# Designing a minibinder against a bacterial bifunctional deaminase-reductase domain protein

Target sequence: MGKLIYTAITSLDGYVADKNENFDWAMPSEEVHAFVNDIVRNVGTSLIGRKMYEIMKVWDDIPTDGDSEAMNDYAKIWRTSRKIIYSASLSDLTIANATIERSFNPNSVKKIIAESAKDFDIGGPHLASEAIKANIVDVYHQIIVPVIIGDGNHWLPKDVKLNLELTDVRKFENGFVYLQYRKV

Starting binder sequence: MKEKIERYKKFFKALEEGKSPDSSYNAMDFIKEMLKDLKEVDDEEDRYELLIALAKFVAMRQFHV

The predicted pose of the binder on its target:
């Protein structure tokens, strides 16, 4: 039975991007990238919005025999995972193993996940906010960058109160910190 | 086109060195413009170099937008 996983790379104060949608301050090292690959390797399906689809589809073009092992590894992970893209207006897909859904329904998503042998992940704070408000996210992965941004795109929605259990933590050499929480 | 290619290379070099290229830019507009420009880069080595740099920049970006 699958779980829904939400992973984000955030500033210390919880932002995935600043007010200008910039995230250059969050570039992962080879070490951090390799770690994230390990935690998402067994995810069978990714739930992503149109905005995410438009930028991540570049990974279909990345060779798997380049100089970076982490990039080679992720190119393979991206190509083998199934994607469900949530968009009211997107007409055609240019990537393999992808389907379009017109709206995000938490009850339907929970049912599909429960019937799955593999885990699902959810990409982007807008789509994840709907899942968090419906309390269908089972696991939260946060990778904290050692910067304070002050304002921007927060990884969590406002006005939600949930109790979580810490299940893992790791400090990286570059000062990034990984926290894993699960729903209680 | 050559001038744009050099601007992109400078941008990514700055990021690799831990420098901010310009705090007033919009990353999503930058990515969209670069994806369009990559279609028009004739030199295969330049296109490959820029594609790899773009992928590094958007690596794990599924967690940011």
């Amino acid at each position: 039975m699958g779980k829904l996983i939400y992973t984000a790379i955030t500033s210390l104060d919880g932002y995935v991007a600043d007010k200008n949608e910039n995230f250059d301050w969050a570039m992962p090292s080879e070490e951090v990238h390799a770690f994230v690959n390990d935690i998402v390797r067994n995810v069978g399906t990714s739930l992503i919005g149109r905005k995410m689809y438009e930028i991540m589809k570049v990974w279909d073009d990345i060779p798997t025999d380049g100089d970076s092992e982490a990039m080679n590894d992720y190119a393979k992970i991206w190509r083998t995972s199934r994607k469900i893209i949530y968009s009211a207006s997107l007409s055609d897909l240019t990537i393999a193993n992808a389907t379009i859904e017109r709206s995000f329904n938490p009850n339907s998503v929970k049912k599909i996940i429960a019937e799955s042998a593999k885990d699902f992940d959810i990409g982007g704070p807008h789509l994840a906010s709907e899942a968090i408000k419906a309390n269908i996210v089972d696991v939260y992965h946060q990778i904290i960058v050692p910067v304070i941004i002050g304002d921007g795109n927060h990884w969590l929605p406002k006005d939600v109160k949930l109790n979580l259990e810490l299940t893992d933590v790791r400090k990286f050499e570059n000062g990034f910190v990984y926290l894993q929480y699960r729903k209680v | 086109m050559k001038e744009k290619i050099e601007r992109y290379k400078k941008f990514f070099k700055a990021l690799e060195e831990g420098k901010s290229p310009d705090s007033s830019y919009n990353a999503m507009d930058f990515i969209k413009e670069m994806l369009k420009d990559l279609k028009e880069v004739d030199d295969e080595e330049d296109r490959y170099e820029l594609l790899i740099a773009l992928a590094k920049f958007v690596a794990m970006r599924q967690f940011h937008v």

All structures and effects described here come from computation, and none has been measured by experiment.

## Helix 3 and the loop before helix 2

On helix 3 of the binder, A55 rests against target W59 and I62, and K56 against target M71. What does A55->I/K56->Q do?

The pair is expected to reduce affinity sharply, and the model cannot place the binder reliably. A branched isoleucine may need more room than this spot offers, although the lysine replacement could also contribute. The starting design remains the parent, the design on which each trial builds.

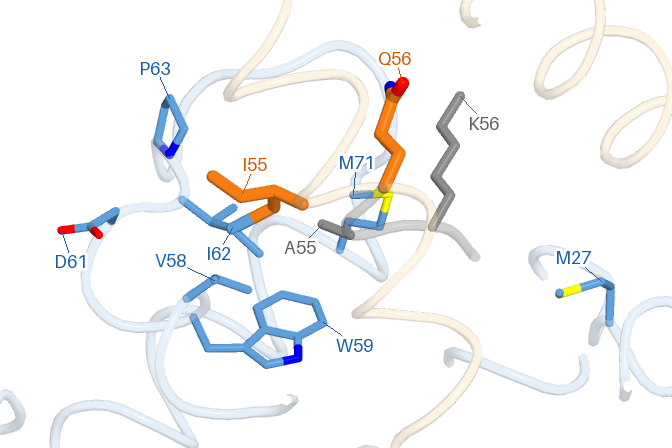
A55->I/K56->Q near target W59, I62 and M71, with old side chains in gray, new ones in orange and target residues in blue. In every panel, a dashed line is a polar contact in that particular model; the discussion ignores those that don't recur across predictions.

In the binder loop before helix 2, Y25 hydrogen-bonds to target N22 and D24, and N26 to the backbone of target N20. How does Y25->S/N26->Y fare?

It ranks worse than the parent, with no dependable binding geometry. Moving the aromatic ring along by one position may disturb the fit between these polar loops.

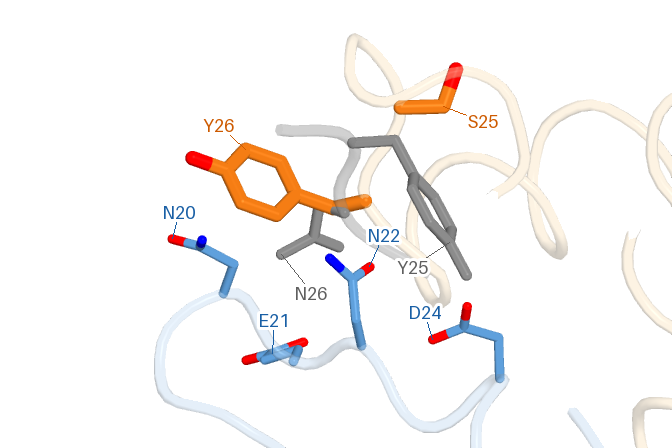
Y25->S/N26->Y beside target N20, N22 and D24.

Binder Y25 also leans on target N22, while L35 on helix 2 only grazes target E54. What follows from Y25->R/L35->A?

This variant is predicted to bind worse, and its placement is uncertain. Arginine might seem a natural partner for target D24, but any benefit is hidden. Losing the ring could be costly, as could shrinking a leucine that may support the binder's fold.

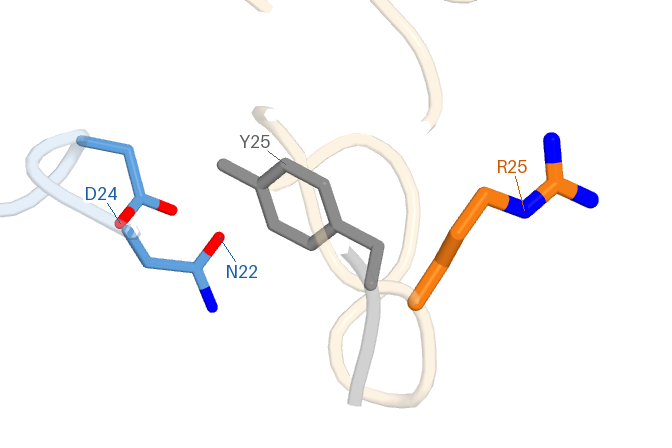
Y25->R with target N22 and D24.

## The tail and its neighbours on helix 3

V65 ends the binder's tail, the loop after helix 3, and touches target M52. Does V65->I matter?

The ranking hardly moves, so the parent stays. Isoleucine finds no lasting contact with the target, which suggests that the contact with M52 contributes little.

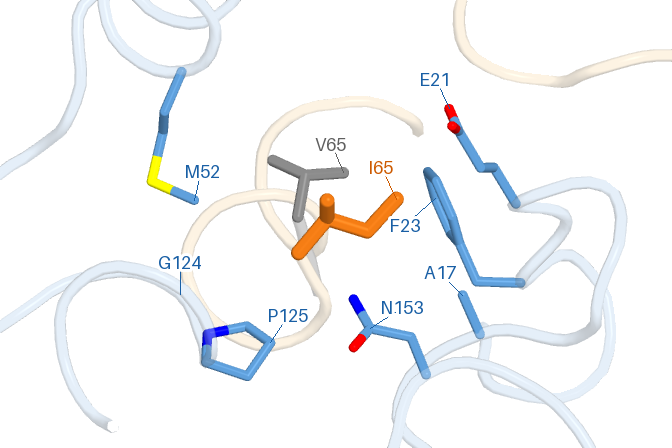
V65->I near target F23, M52, G124 and P125.

Binder Y48, on helix 3, lies against target P63, and tail residue F63 sits among target T7, A8, I9 and V36. What is the effect of Y48->W/F63->Y?

Predicted affinity is about the same, and the pair is not kept. Tryptophan still meets target P63, while tyrosine retains only T7 from the old group of contacts. Both sites seem to tolerate another aromatic ring, unless opposing effects cancel.

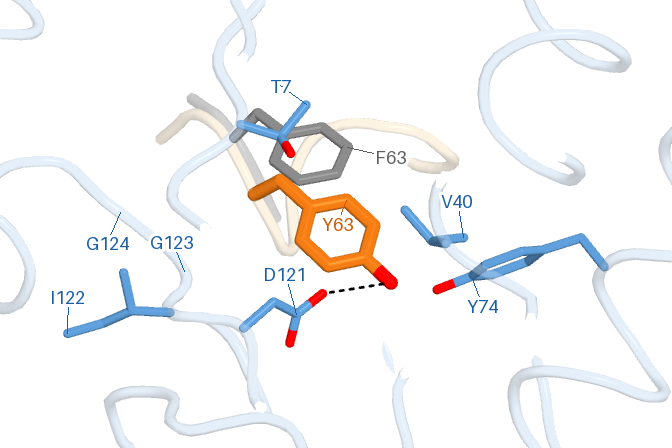
F63->Y among target T7, V40, Y74 and D121.

Along binder helix 3, L54 brushes target V58, and F57 contacts target F23 and D24. How does L54->R/F57->W compare with the parent?

It is expected to reduce affinity, and no trustworthy arrangement of the complex emerges. A charge beside the nonpolar target V58 may be unwelcome, or tryptophan may be too bulky near target F23.

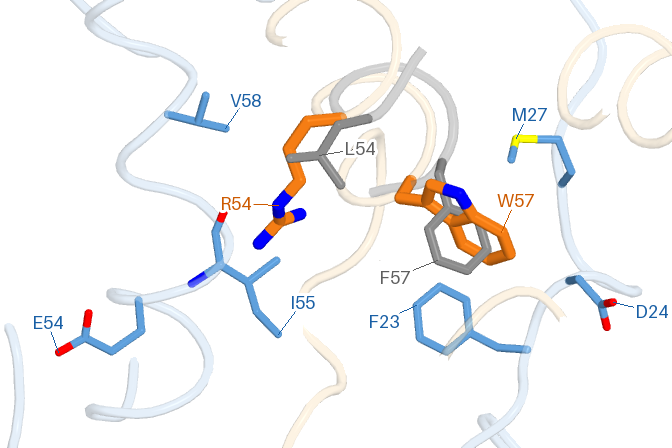
L54->R/F57->W near target F23, D24, I55 and V58.

L15 on binder helix 1 touches target D24, and I52 on helix 3 touches target I62 and M71. What happens with L15->F/I52->F?

The variant ranks level with the parent and is set aside. Binder F15 adds target M27, and F52 shifts to target P63 and G66. The side-chain hydrogen bonds of binder Y25 and N26 disappear, while binder A27 gains a backbone bond to target D24. One set of contacts seems to replace another of similar value.

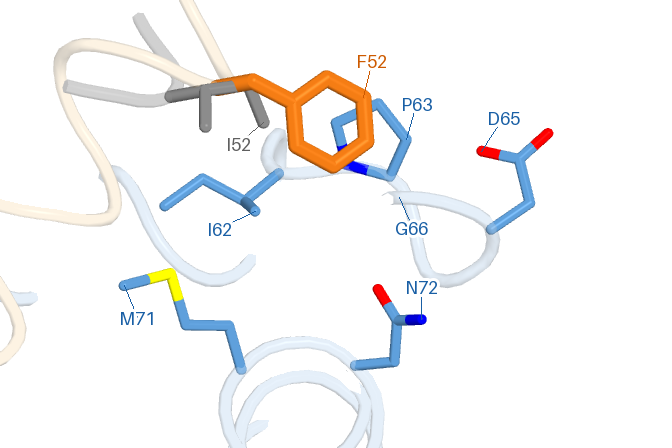
I52->F near target I62, P63, G66 and M71.

In the binder's tail, M60 occupies a patch formed by target I9, P28, H33 and V36. H64 hydrogen-bonds to the backbones of target I9 and V16 and also touches F23. What comes of M60->L/H64->S?

This pair is predicted to bind better and becomes the parent. Leucine keeps the methionine's partners, whereas serine makes only faint contacts. Nearby, binder Q62 gains a hydrogen bond to target Y74, F63 reaches target V40, and V65 reaches target I55. A less flexible leucine may suit the largely nonpolar patch, or the small serine may let the tail settle; the trial cannot separate the two.

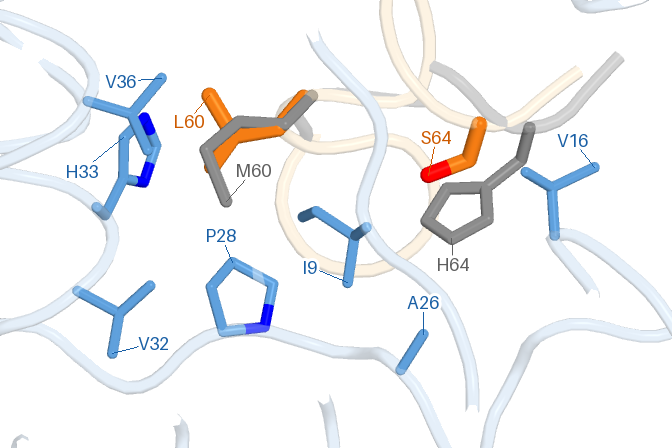
M60->L/H64->S with target I9, V16, P28, H33 and V36.

## The binder's loops

Binder S24, in the loop before helix 2, has no persistent contact with the target. What does S24->K change?

Expected affinity is essentially unchanged, and serine stays. Lysine likewise finds no partner, so its charge probably has little to act on.

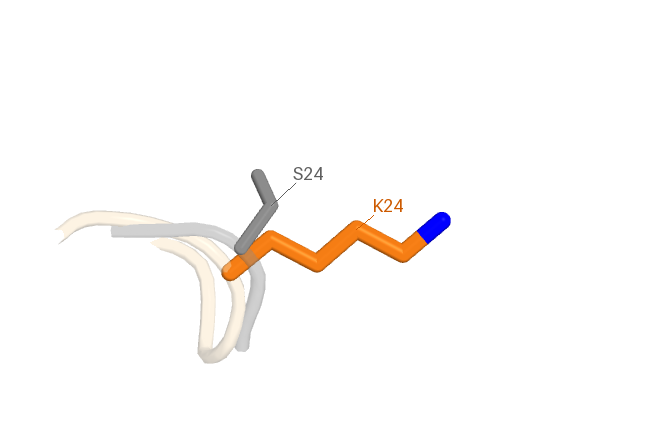
S24->K, with no target residue close enough to be drawn.

Binder L60 sits against target I9, P28, H33 and V36. V65 now touches target K51 and I55 and shares a backbone hydrogen bond with target G124. How does L60->Y/V65->P rank?

It ranks worse. Tyrosine moves toward target V40 and Y74, keeping only V36, and proline holds on to target K51 alone. Proline has no backbone NH to donate and restricts the chain's shape, which could explain the lost bond, but the displaced ring may share responsibility.

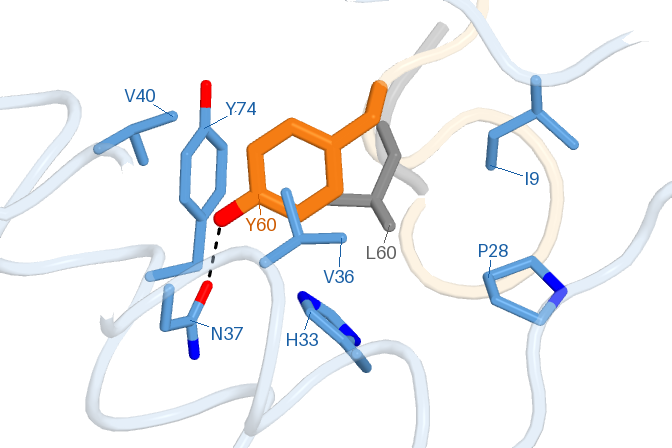
L60->Y among target I9, P28, V36, V40 and Y74.

At the start of binder helix 2, A27 contacts target N22 and F23, with a backbone hydrogen bond to N22. A59, at the base of the tail, touches target P28. What does A27->G/A59->L bring?

The pair is expected to reduce affinity. Glycine keeps the hydrogen bond but loses the side-chain contacts, and leucine trades target P28 for H33, W59 and Y74. Glycine may loosen the helix, or leucine may push the tail out of position.

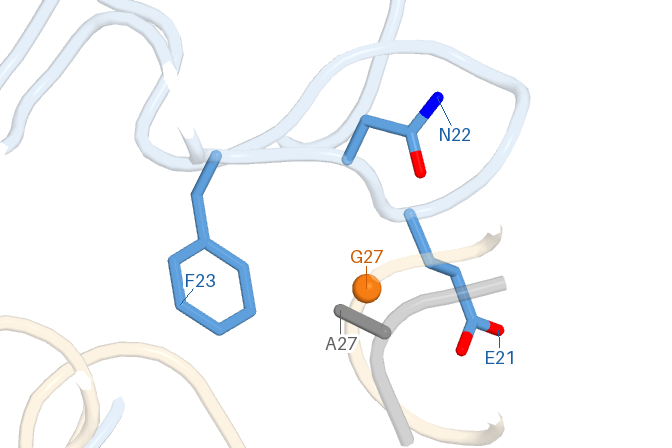
A27->G beside target E21, N22 and F23.

## Where helix 3 leads into the tail

Binder L54 makes only light contact with target V58. What is the result of L54->F alone?

The prediction is about even, and leucine is retained. The ring engages target V58 more fully, but binder L35 loses that residue, and binder L15 and F57 lose target D24. The local gain appears to be offset elsewhere.

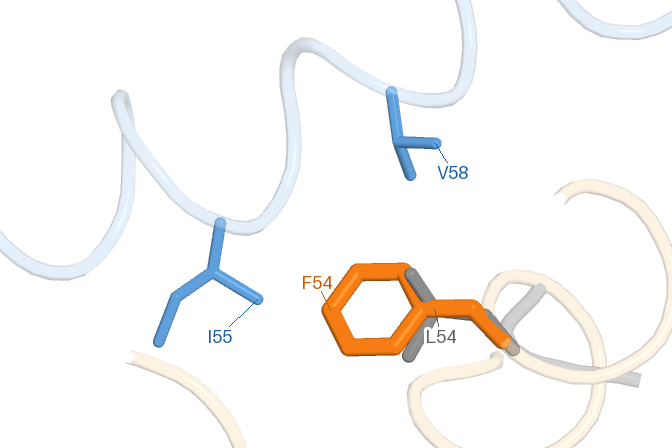
L54->F beside target I55 and V58.

The methyl group of binder A55 rests against target W59 and I62. How does A55->G turn out?

It is predicted to bind far better and becomes the parent. Glycine itself only skims target W59, I62 and M71. Farther away, binder F12 reaches target M27, M28 reaches target F23, and A27 forms a backbone hydrogen bond to target D24, while binder Y25 and N26 give up bonds to target N22 and N20.

Glycine usually destabilizes a helix, but removing the methyl may let this one seat more comfortably. Limited room would also fit the earlier result with isoleucine.

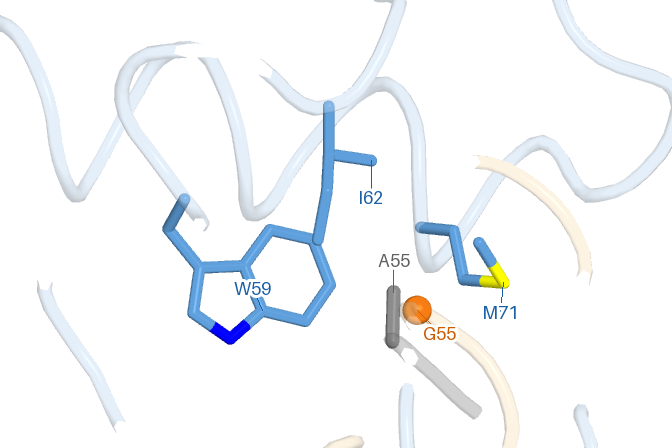
A55->G facing target W59, I62 and M71.

Binder L54 now sits firmly against target V58. F63 touches target T7, A8, I9, V36 and V40, and its backbone hydrogen-bonds to that of I9. What follows from L54->A/F63->L?

The variant ranks far worse. Alanine scarcely reaches target V58, and leucine keeps only target T7 and A8, without the backbone bond. The contacts gained with G55 also vanish. Both replacements remove nonpolar surface, so either or both may weaken the fit.

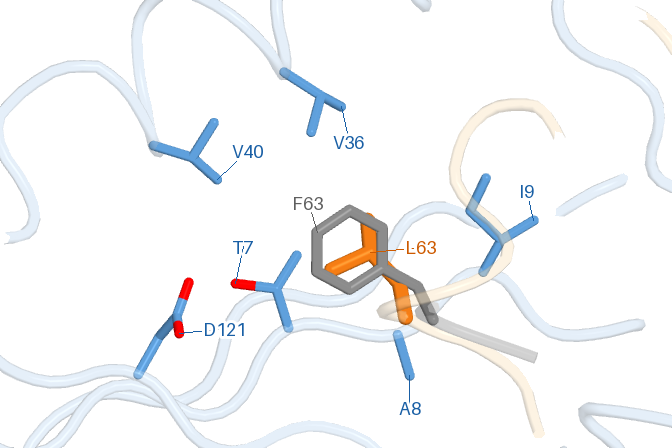
F63->L among target T7, A8, I9, V36 and V40.

Binder V58, at the end of helix 3, contacts target I55 and W59, while L60 occupies its patch at target I9, P28, H33 and V36. What does V58->I/L60->Y do?

Predicted binding is about the same, and the parent stands. Isoleucine keeps target I55, and tyrosine lies against target T7, V36 and Y74. Tyrosine at 60 is therefore not always costly; its effect may depend on the accompanying replacement or on the parent.

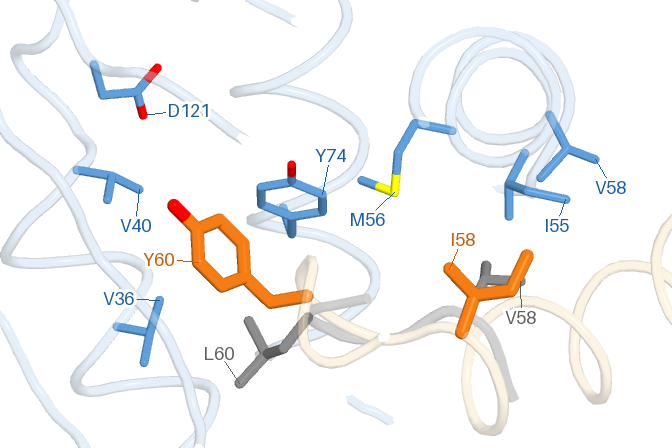
V58->I/L60->Y near target V36, V40, I55 and Y74.

Binder F57 lightly touches target F23 and M27, and L60 still reaches target I9, P28, H33 and V36. How does F57->L/L60->I fare?

It is predicted to bind worse. Binder L57 just grazes target F23, and I60 moves to target F23, A26, M27 and P28, away from I9, H33 and V36. Isoleucine branches closer to the backbone than leucine and may fit that patch poorly, though the missing ring at 57 could matter too.

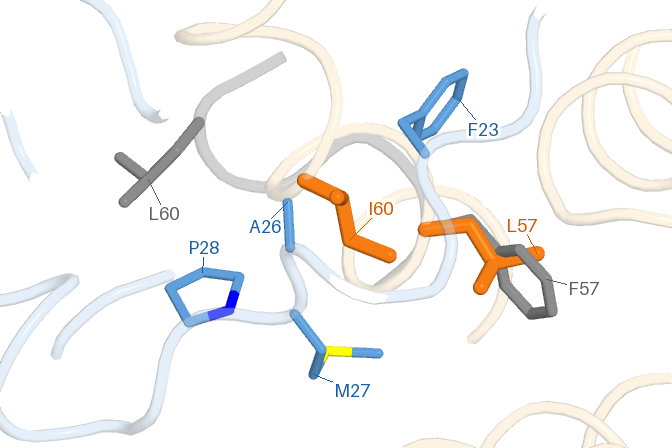
F57->L/L60->I near target F23, A26, M27 and P28, with the old binder laid onto the new pose.

On binder helix 3, R47 forms a salt bridge with target D61, and L54 contacts target V58. What is the effect of R47->F/L54->K?

A large drop in affinity is expected, and the binder has no well-defined position. Phenylalanine cannot form the salt bridge, and lysine brings a charge to a nonpolar contact. Either is a plausible cause, and the latter echoes the trial with arginine at 54.

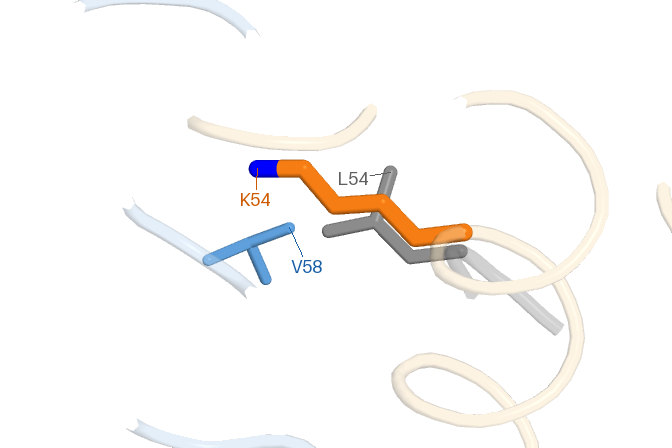
L54->K beside target V58.

Binder P21, in the loop before helix 2, makes no regular contact with the target, while R61 in the tail touches target F23 and M56. What comes of P21->E/R61->Y?

The pair is expected to enhance affinity and is kept. Glutamate finds no stable partner, but tyrosine contacts target F23, M52, I55 and M56. An aromatic ring plausibly suits this hydrophobic cluster better than a charged arginine, although an indirect effect of replacing proline cannot be excluded.

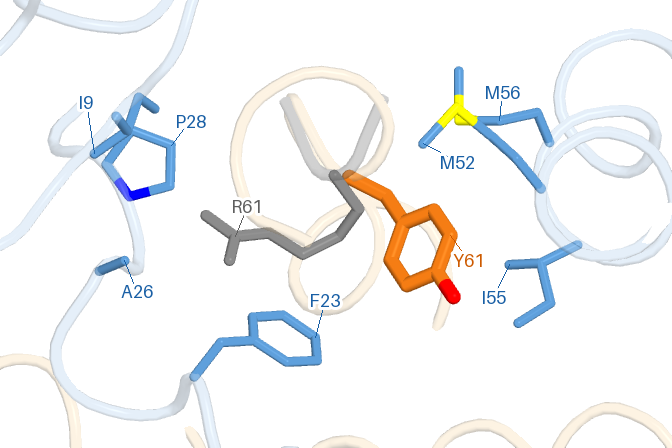
R61->Y among target F23, M52, I55 and M56.

## The resulting complex

The best design carries P21->E/A55->G/M60->L/R61->Y/H64->S. It ranks far better than the starting binder, and its interface is modelled with confidence.

Its sequence: MKEKIERYKKFFKALEEGKSEDSSYNAMDFIKEMLKDLKEVDDEEDRYELLIALGKFVALYQFSV

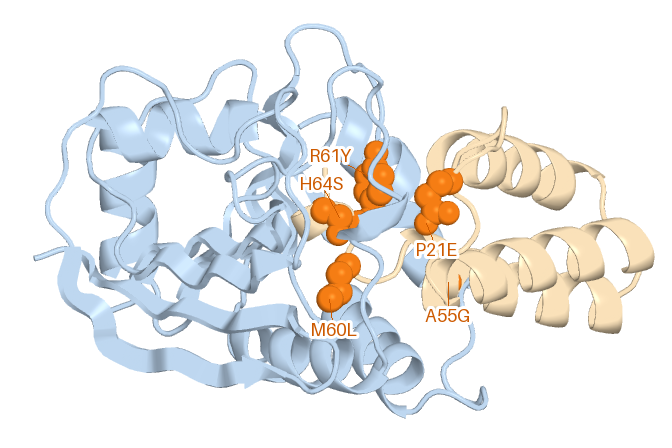
The whole final complex, with the target in pale blue, the binder in pale orange and side chains that differ from the start as orange spheres.

## What this target wants from a binder

The predictions favor a largely hydrophobic tail. Binder L60 covers target I9, P28, H33 and V36, and Y61 meets target F23, M52, I55 and M56. An aromatic residue at binder 63 is favored, with F63 contacting target T7, I9, V36 and V40 and bonding to the I9 backbone. Binder Q62 adds a hydrogen bond to target D121, and a small serine suffices at 64.

On helix 3, the clearest predicted preference is glycine at binder 55, the only improvement traced to a single replacement. Position 54 accepts leucine or phenylalanine against target V58. Binder Y48, L51 and I52 gather around target P63, and V58 meets target W59. From the other helices, binder F12 and L15 cover target M27, M28 touches target F23 and I55, and the backbone of A27 bonds to target D24.

The predictions discourage bulk at binder 55, a positive charge or alanine at 54, leucine at 63, isoleucine at 60, proline at 65, and replacing R47 or F57. These warnings come from paired replacements and remain tentative. Overall, the predictions favor nonpolar side chains matched to each patch, with room left opposite target W59 and I62.